The target is the large ribosomal subunit protein uL23 from Planctomycetota, or possibly one domain of it. The binder is an antibody Fv, with residues numbered sequentially along each chain.

Target sequence: MDDYNIIIRPLITEQGMHFANVKGAYSFEVNKRANKTQIKNAVERIYNVKVQKVRTANRKGKYRRKGRNYGMTPSWKKAVVVLDPDFHIDLF

Starting design: VH: EVQLVESGGGLVQPGGSLRLSCAASGFDFNKASMDWVRQAPGKGLEWVADVNLFNGKMIYNQRFKGRFTLSVDRSKNTLYLQMNSLRAEDTAVYYCARASTLTRAFGYWGQGTLVTVSS VL: DIQMTQSPSSLSASVGDRVTITCKASQDVHFGLAWYQQKPGKAPKLLIYSIDILQTGVPSRFSGSGSGTDFTLTISSLQPEDFATYYCQQGKETPYTFGQGTKVEIK

Predicted starting complex, target first:
């Protein structure tokens, strides 16, 4: 409902920084229940930008060891948000 | 290497004015967000104002609105803070910082310039 | 305005100790949380942004955690150079605000 419940966090990796610089495409972890329209509107309101398109993908959890415990991390939803060329979000 | 160099601080009487400068280098100035943050002696950090240099939008801490104004000289990669109607409580070190618009953190800071407002 | 409250205001610890500093926001700040280190007479230095992402060049003994309104900076093994004041900061909404600071002193 709230924009920050739709956009969970930006994904800041070397690959993501490359895509932002080259294609104007920014990656986010998003609420699993959010659709592309909700993601577009949330990014536009949070960053005061115009979004050209949104792509989503469901991602499997990862196996992890924590001490002697085993388990899969929860599955999560990734969004790739392409901005209108007249807009920019500044990364480090 | 990102570098931010503040200047223009000094001693000024109450009611006076100063203009602070922040000369920037080592990054694309025209795509950055830049801020002023101040710190009174022995006190914490207080955000003053932000400019998004890509779109020119300026946002002020309402506490200082009307007295402090940002301006930019893009040919010199320099951000200014015009401070008017100065009061003793404006005494502080004024830092220039480069902010991320994605994360809203202040990633790079200058060394600061001291403003002292005293009779 | 979102108020940021740090605990403790100061602490004394020995080299090698695990140090934990907490930061509480008056409202949910989501991922808009950063940590800074400041040594006397110097500018603040960004340590951690977006809750748990380490800034380039910051030693791995620093880590961040938390969510919503409650956040923690951890120094896993305190070093002599970690003697400083630490600030949290929210960047969710203007005015951007800082905690009052936590001074870390070496015993």
């Amino acid at each position: 409902m709230d924009d920050y419940n739709i956009i969970i966090r930006p994904l800041i990796t070397e690959q993501g920084m490359h895509f932002a610089n080259v294609k104007g495409a920014y990656s986010f972890e998003v609420n699993k229940r959010a659709n592309k329209t909700q993601i577009k509107n949330a990014v536009e309101r949070i960053y005061n930008v115009k979004v050209q398109k949104v792509r989503t993908a469901n991602r499997k959890g990862k196996y992890r060891r924590k001490g002697r415990n085993y388990g899969m991390t929860p599955s999560w939803k990734k969004a790739v948000v392409v901005l209108d060329p007249d807009f920019h979000i500044d990364l480090f | 290497e990102v570098q931010l160099v503040e200047s223009g601080g000094g001693l000024v009487q109450p009611g006076g004015s100063l203009r602070l400068s922040c000369a920037a280098s080592g990054f694309d100035f025209n795509k950055a967000s830049m801020d002023w943050v101040r710190q009174a002696p022995g006190k914490g950090l207080e955000w003053v104002a932000d400019v998004n240099l890509f779109n020119g939008k300026m946002i002020y801490n309402q506490r200082f609105k009307g007295r402090f104004t940002l301006s930019v000289d893009r040919s010199k990669n320099t951000l200014y803070l015009q401070m008017n109607s100065l009061r003793a409580e404006d005494t502080a070190v004024y830092y220039c910082a480069r902010a991320s618009t994605l994360t809203r953190a202040f990633g790079y800071w200058g060394q600061g310039t001291l403003v002292t407002v005293s009779s | 305005d979102i108020q940021m409250t740090q605990s403790p205001s100061s602490l004394s610890a020995s080299v090698g100790d695990r140090v934990t500093i907490t930061c509480k926001a008056s409202q949910d700040v989501h991922f808009g949380l950063a940590w800074y280190q400041q040594k006397p007479g110097k500018a603040p230095k960004l340590l951690i942004y977006s809750i748990d992402i380490l800034q380039t060049g910051v030693p791995s003994r620093f880590s961040g955690s938390g969510s919503g309104t409650d956040f923690t900076l951890t120094i896993s093994s305190l070093q002599p150079e970690d003697f400083a004041t630490y600030y949290c900061q929210q960047g969710k909404e203007t005015p951007y605000t800082f905690g009052q600071g936590t001074k870390v002193e070496i015993k």

The site on the target brings together an N-terminal stretch from Tyr4 to Ile12, the helical residues Ile46 and Tyr47, and the C-terminal tail from Asp86 to Phe92. In the starting design, heavy-chain CDR-H3 lies against the tail, while the light chain covers the N-terminal stretch. Every structure here is a computed model, and every binding outcome is a prediction drawn from such models rather than a measurement. Each variant is compared with the working design, the best one so far.

Q: What happens with heavy-chain T101I, in CDR-H3?

A: The variant is far less likely to bind, by the model. Thr101 hydrogen-bonds to the backbone of target Asp90 through both its own backbone and its side chain. With isoleucine, no reliable placement of the binder emerges, so there are no new contacts to inspect. A branched, wholly nonpolar side chain may fit poorly in this polar spot.

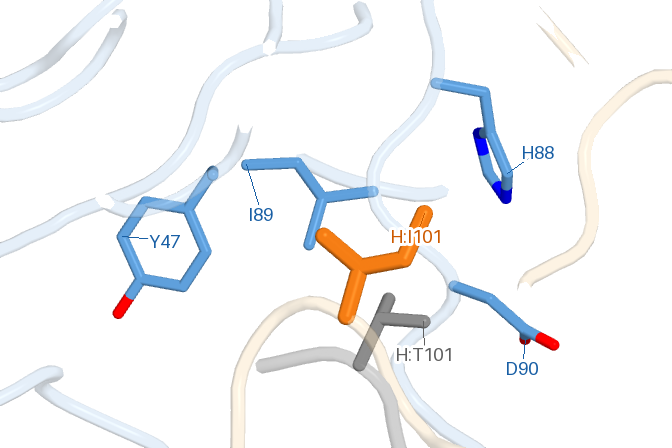
Heavy-chain T101I near target Tyr47, His88, Ile89 and Asp90, with the old side chain gray, the new one orange and target residues blue. Each close-up shows one of several predicted models, with close polar atoms joined by dashes; the discussion ignores those that don't recur across predictions.

Q: How does heavy-chain K31L, in CDR-H1, fare?

A: It ranks about the same, and Lys31 stays. Leucine rests against target His88 as lysine does, which suggests that this contact needs no positive charge. Elsewhere, heavy-chain Arg104 loses its hydrogen bond to the backbone of target Ile46, at no evident net cost.

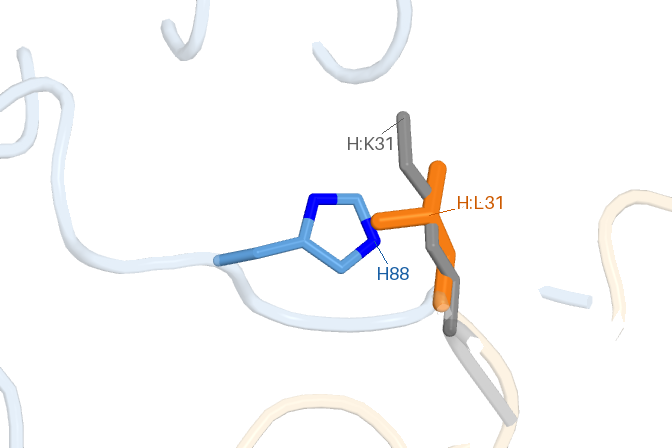
Heavy-chain K31L beside target His88.

Q: What does heavy-chain T103V do in CDR-H3?

A: It is predicted to boost binding and joins the working design. Thr103 only grazes target Pro10, Ile12 and Phe92, whereas valine packs against Ile12 and Phe92. Valine has nearly the shape of threonine, with a methyl in place of the hydroxyl, so it probably suits these nonpolar neighbors without needing more room. Heavy-chain Arg98 also gains a hydrogen bond to the backbone of target Leu91.

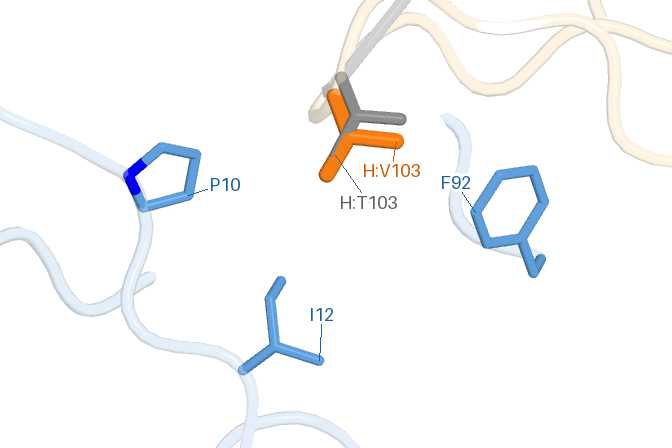
Heavy-chain T103V with target Pro10, Ile12 and Phe92.

Q: And heavy-chain A105F, further along the same loop?

A: This variant comes out far behind in the prediction. Ala105 only brushes target Phe92, and with phenylalanine the model settles on no convincing complex. Although aromatic rings often pack well together, there may be no space for one here without displacing the loop or the target's tail.

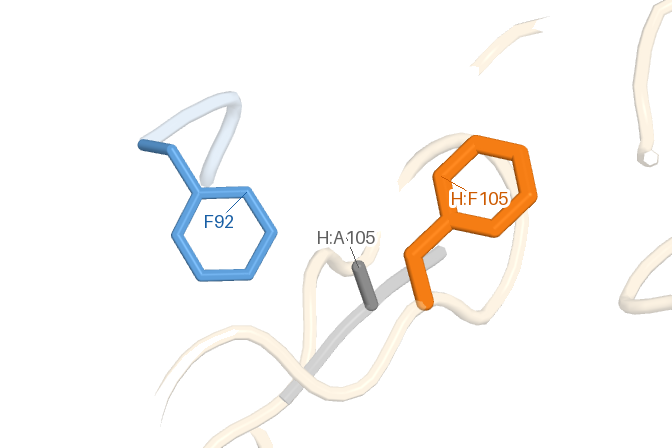
Heavy-chain A105F next to target Phe92.

Q: What comes of heavy-chain A99G, near the start of CDR-H3?

A: The prediction is essentially level, so Ala99 is retained. Alanine is only just in reach of target Asp90, and glycine only just in reach of Asp90 and Phe92. Around it, heavy-chain Ser100 and Val103 pick up target Leu91, and heavy-chain Leu102 reaches target Met17. In exchange, Val103 leaves target Ile12, and the hydrogen bonds from heavy-chain Ser33 to target Asp90 and heavy-chain Arg98 to target Leu91 disappear. The gains and losses appear to cancel.

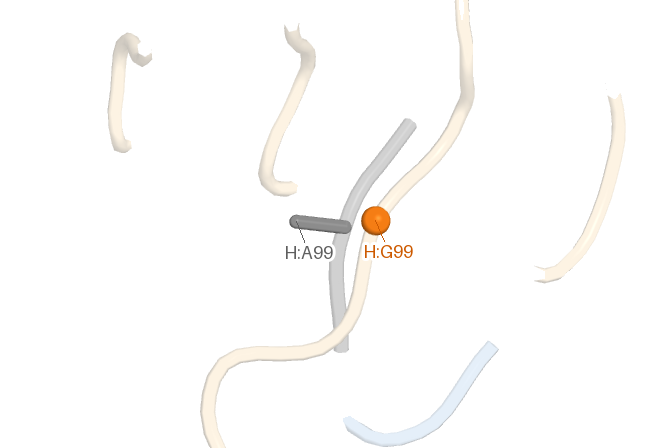
Heavy-chain A99G, with no target residue close enough to be drawn.

Q: How does the model respond to heavy-chain L102P, in the middle of CDR-H3?

A: The variant is predicted to bind far worse. Leu102 nestles among target Pro10, Ile12, Phe28, Tyr47, Ile89 and Leu91, while its backbone hydrogen-bonds to target Tyr47 and Asp90. Proline yields no trustworthy bound arrangement. It is shorter, lacks a backbone NH and constrains the loop, so it probably undermines packing and hydrogen bonding together.

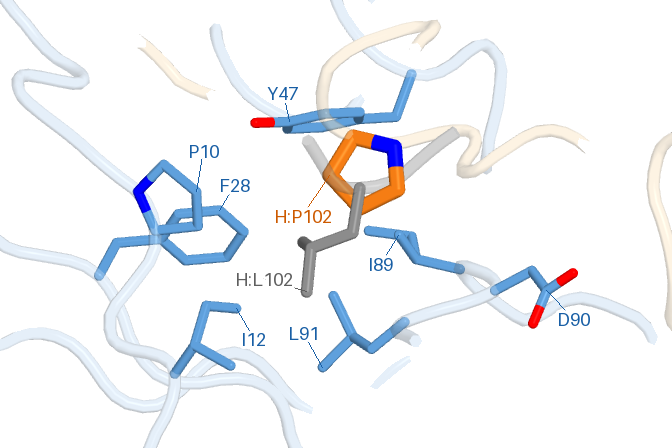
Heavy-chain L102P among target Pro10, Ile12, Phe28, Tyr47, Ile89, Asp90 and Leu91.

Q: What about light-chain G32F, in CDR-L1?

A: It comes out ahead in the prediction and is carried forward alongside T103V. Gly32 has no lasting contact with the target, but phenylalanine packs against target Tyr4, and neighboring light-chain Phe31 gains contact with target Ile8. The ring plausibly fills empty space beside an aromatic partner. That seems to outweigh the loss of the heavy-chain Ser33 and Arg98 hydrogen bonds to target Asp90 and Leu91, respectively, and of the contact between heavy-chain Val103 and target Ile12.

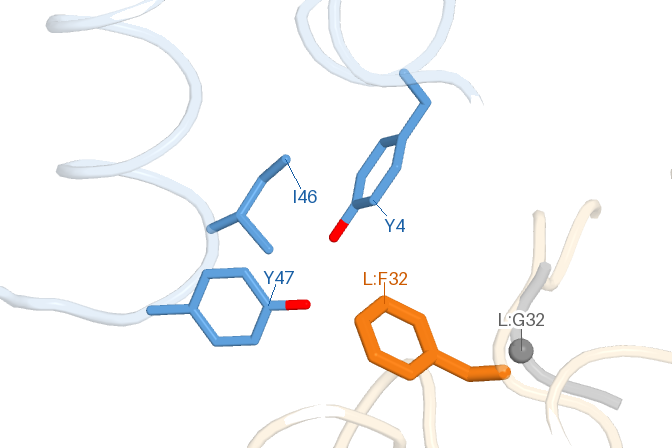
Light-chain G32F with target Tyr4, Ile46 and Tyr47.

Q: Where does heavy-chain F54K, in CDR-H2, leave the design?

A: Predicted binding hardly moves, and the change is not kept. Phe54 lies against target Asp86, Phe87 and His88, and lysine retains only Asp86 and Phe87. Despite its positive charge, it forms no salt bridge with the aspartate. The aromatic ring seems dispensable here.

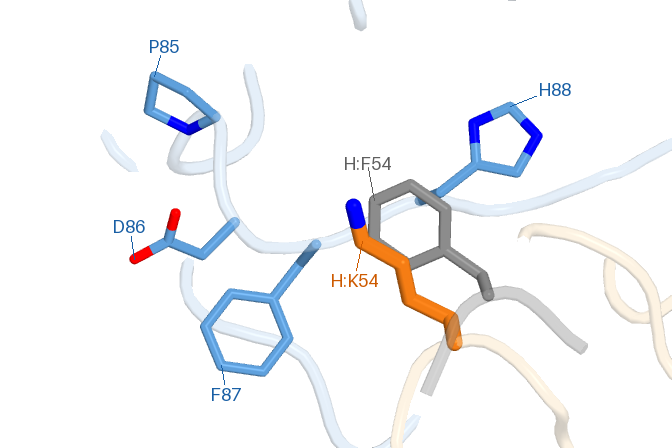
Heavy-chain F54K beside target Pro85, Asp86, Phe87 and His88.

Q: What is the result of heavy-chain T101R?

A: It ranks about level with the working design, which keeps Thr101. Arginine preserves the backbone-to-backbone hydrogen bond with target Asp90, gives up threonine's side-chain bond, and packs against target Ile89 and Asp90. The hydroxyl is therefore unlikely to be essential, and its loss alone would not explain T101I. A flexible side chain with a polar tip may adapt where isoleucine cannot.

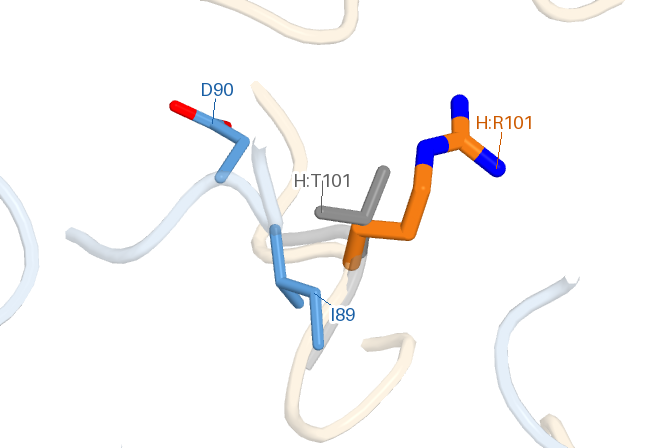
Heavy-chain T101R against target Ile89 and Asp90.

Q: How does light-chain H30I, in CDR-L1, compare?

A: It is predicted to diminish binding, so His30 remains. Both histidine and isoleucine pack against target Tyr4, and the contacts do not explain the drop. A flat, polar ring may simply be a better partner for this tyrosine than a branched aliphatic group.

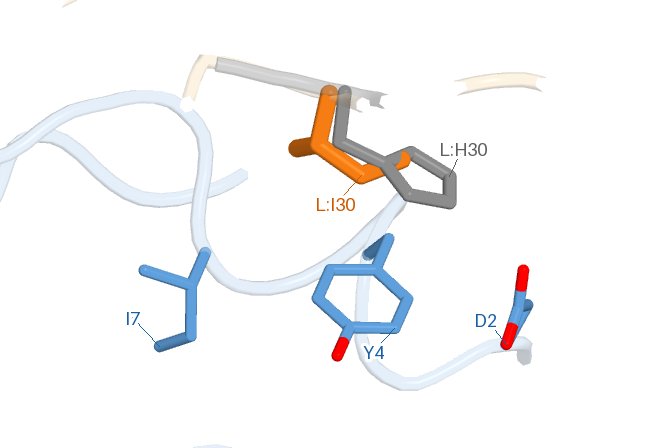
Light-chain H30I near target Asp2, Tyr4 and Ile7.

Q: What follows from heavy-chain K57S, in CDR-H2?

A: The variant is about as likely to bind, by the model, and is set aside. Lys57 makes only glancing contact with target Asn48, and serine makes no steady contact at all. This peripheral position seems to contribute little with either residue.

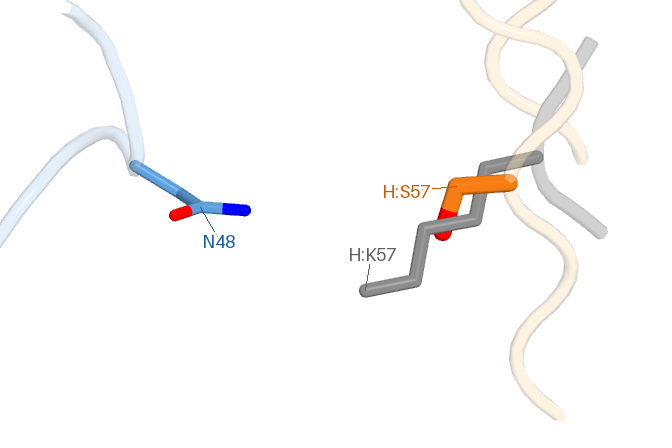
Heavy-chain K57S near target Asn48.

Q: What is the effect of heavy-chain S100E, in CDR-H3?

A: The two designs are about even in the prediction, and Ser100 stays. Serine hydrogen-bonds to the backbone of target Asp90 and packs against target Leu91 and Phe92. Glutamate bonds to the backbone of Phe92 instead and still packs on that residue, but brings a negative charge close to Asp90. Elsewhere, heavy-chain Leu102 gains target Tyr26, and light-chain Gln55 gains Phe92 as heavy-chain Val103 loses it. The new contacts may offset the charge repulsion.

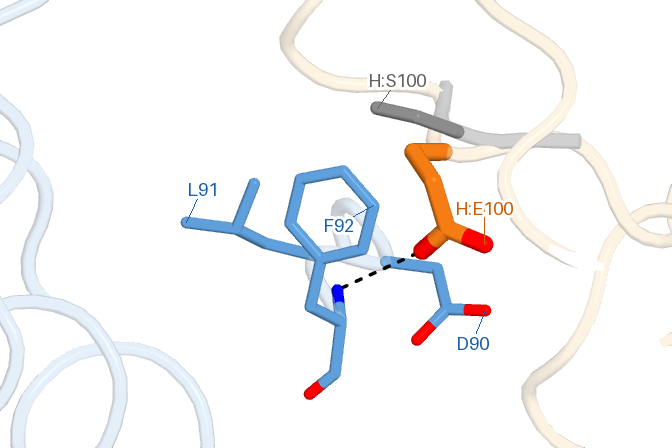
Heavy-chain S100E with target Asp90, Leu91 and Phe92.

Q: What about heavy-chain F106R, toward the end of CDR-H3?

A: It makes no appreciable difference to predicted binding and is not adopted. Neither phenylalanine nor arginine holds a contact with the target, which probably explains why so drastic a swap goes unnoticed. The result says little about how well the antibody itself would fold.

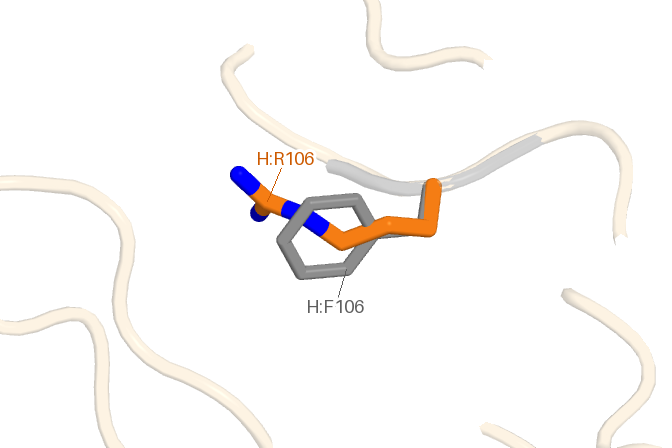
Heavy-chain F106R, with no target residue near enough to be shown.

Q: How does heavy-chain F54S fare?

A: It ranks much the same, leaving Phe54 in place. Serine gives up the packing against target Asp86, Phe87 and His88 and has no persistent contact of its own. Together with the lysine variant, this suggests that the patch carries little of the predicted binding.

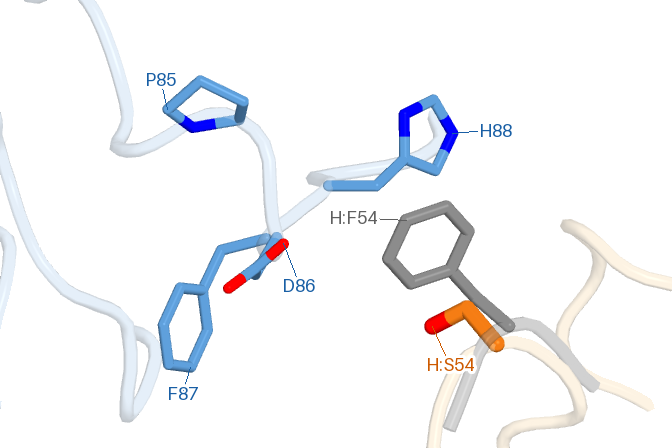
Heavy-chain F54S facing target Pro85, Asp86, Phe87 and His88.

Q: And heavy-chain F54Y, at the same position?

A: The variant is predicted to bind about equally well, and the working design stands. Tyrosine keeps phenylalanine's contacts with target Asp86, Phe87 and His88 and adds a hydrogen bond to the backbone of target Pro85. Heavy-chain Arg98 also regains its bond to target Leu91. Extra hydrogen bonds need not help, perhaps because water serves these groups just as well.

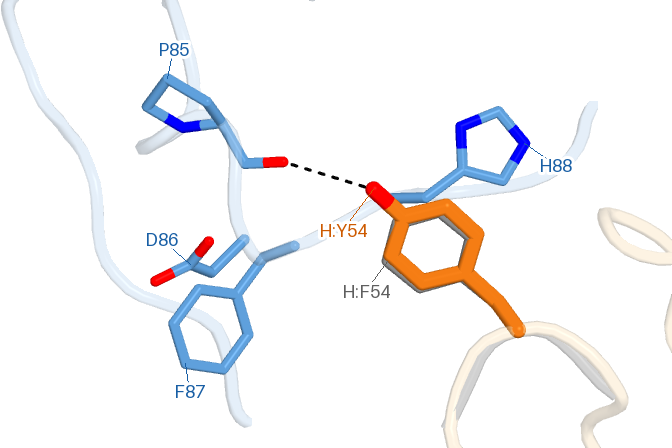
Heavy-chain F54Y alongside target Pro85, Asp86, Phe87 and His88.

Q: What does heavy-chain A99G do now that the working design includes light-chain Phe32?

A: The variant is more likely to bind, by the model, and becomes the working design. As before, alanine skims target Asp90 and glycine skims Asp90 and Phe92. The gains lie elsewhere: heavy-chain Leu102 reaches target Met17, and light-chain Tyr49 packs against target Leu91. Glycine may let the loop settle more closely. The contacts it cost earlier are already absent from this background, which may be why the same change now pays off.

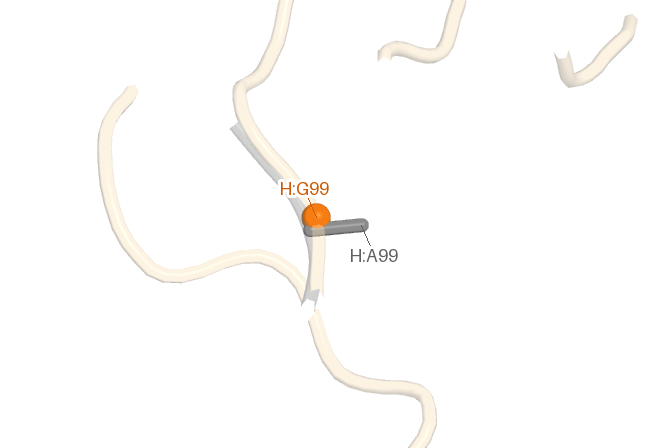
Heavy-chain A99G on the design containing light-chain Phe32, with no target residue close enough to be drawn.

Q: What happens with heavy-chain V103L?

A: It ranks worse, and Val103 is kept. Leucine packs against target Leu91 and Phe92 just as valine does, but heavy-chain Leu102 loses target Ile12 and Met17, and light-chain Tyr49 loses Leu91. Hydrogen bonds gained from heavy-chain Ser33 to target Asp90 and heavy-chain Ser100 to Leu91 do not compensate. The longer side chain probably pushes its neighbors away, so the position appears to favor a residue that is both compact and nonpolar.

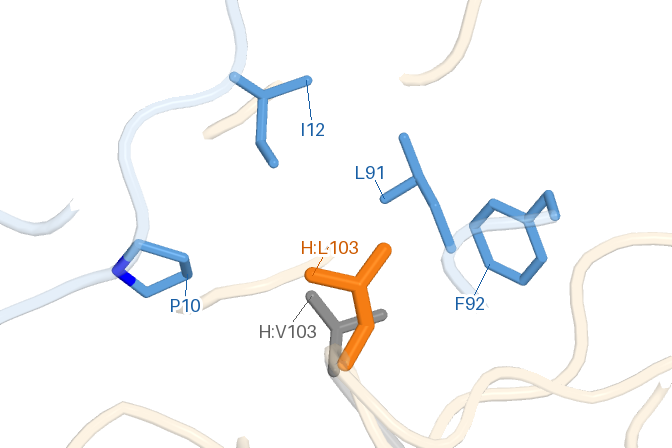
Heavy-chain V103L with target Pro10, Ile12, Leu91 and Phe92.

The best design overall carries heavy-chain A99G and T103V with light-chain G32F. It is predicted to bind far better than the starting design, and its interface is modeled with confidence.

Final design: VH: EVQLVESGGGLVQPGGSLRLSCAASGFDFNKASMDWVRQAPGKGLEWVADVNLFNGKMIYNQRFKGRFTLSVDRSKNTLYLQMNSLRAEDTAVYYCARGSTLVRAFGYWGQGTLVTVSS VL: DIQMTQSPSSLSASVGDRVTITCKASQDVHFFLAWYQQKPGKAPKLLIYSIDILQTGVPSRFSGSGSGTDFTLTISSLQPEDFATYYCQQGKETPYTFGQGTKVEIK

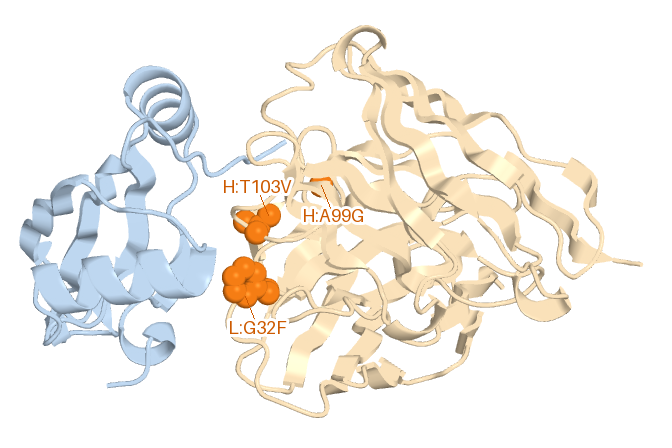
The whole final complex, with the target pale blue, the binder pale orange and side chains that differ from the start as orange spheres.

For this target, the predictions favor a CDR-H3 that pairs backbone to backbone with target Asp90 at heavy-chain positions 101 and 102, and sets Leu102 into the hydrophobic pocket formed by target Pro10, Ile12, Met17, Phe28, Tyr47 and Ile89. They favor a compact valine at heavy-chain 103 against target Leu91 and Phe92, and rings at light-chain 30 and 32 against target Tyr4, with Phe32 also reaching target Ile46. Glycine at heavy-chain 99 helps once Phe32 is present. Salt bridges from heavy-chain Arg98 to target Asp90 and from light-chain Asp52 to target Arg9 appear in both the starting and final models, though no variant tests them.

Heavy-chain positions 31, 54, 57, 100 and 106 tolerate the substitutions tried without predicted gain, as does 101 with arginine. The predictions argue against isoleucine at light-chain 30 and leucine at heavy-chain 103, and most strongly against isoleucine at heavy-chain 101, proline at 102 and phenylalanine at 105.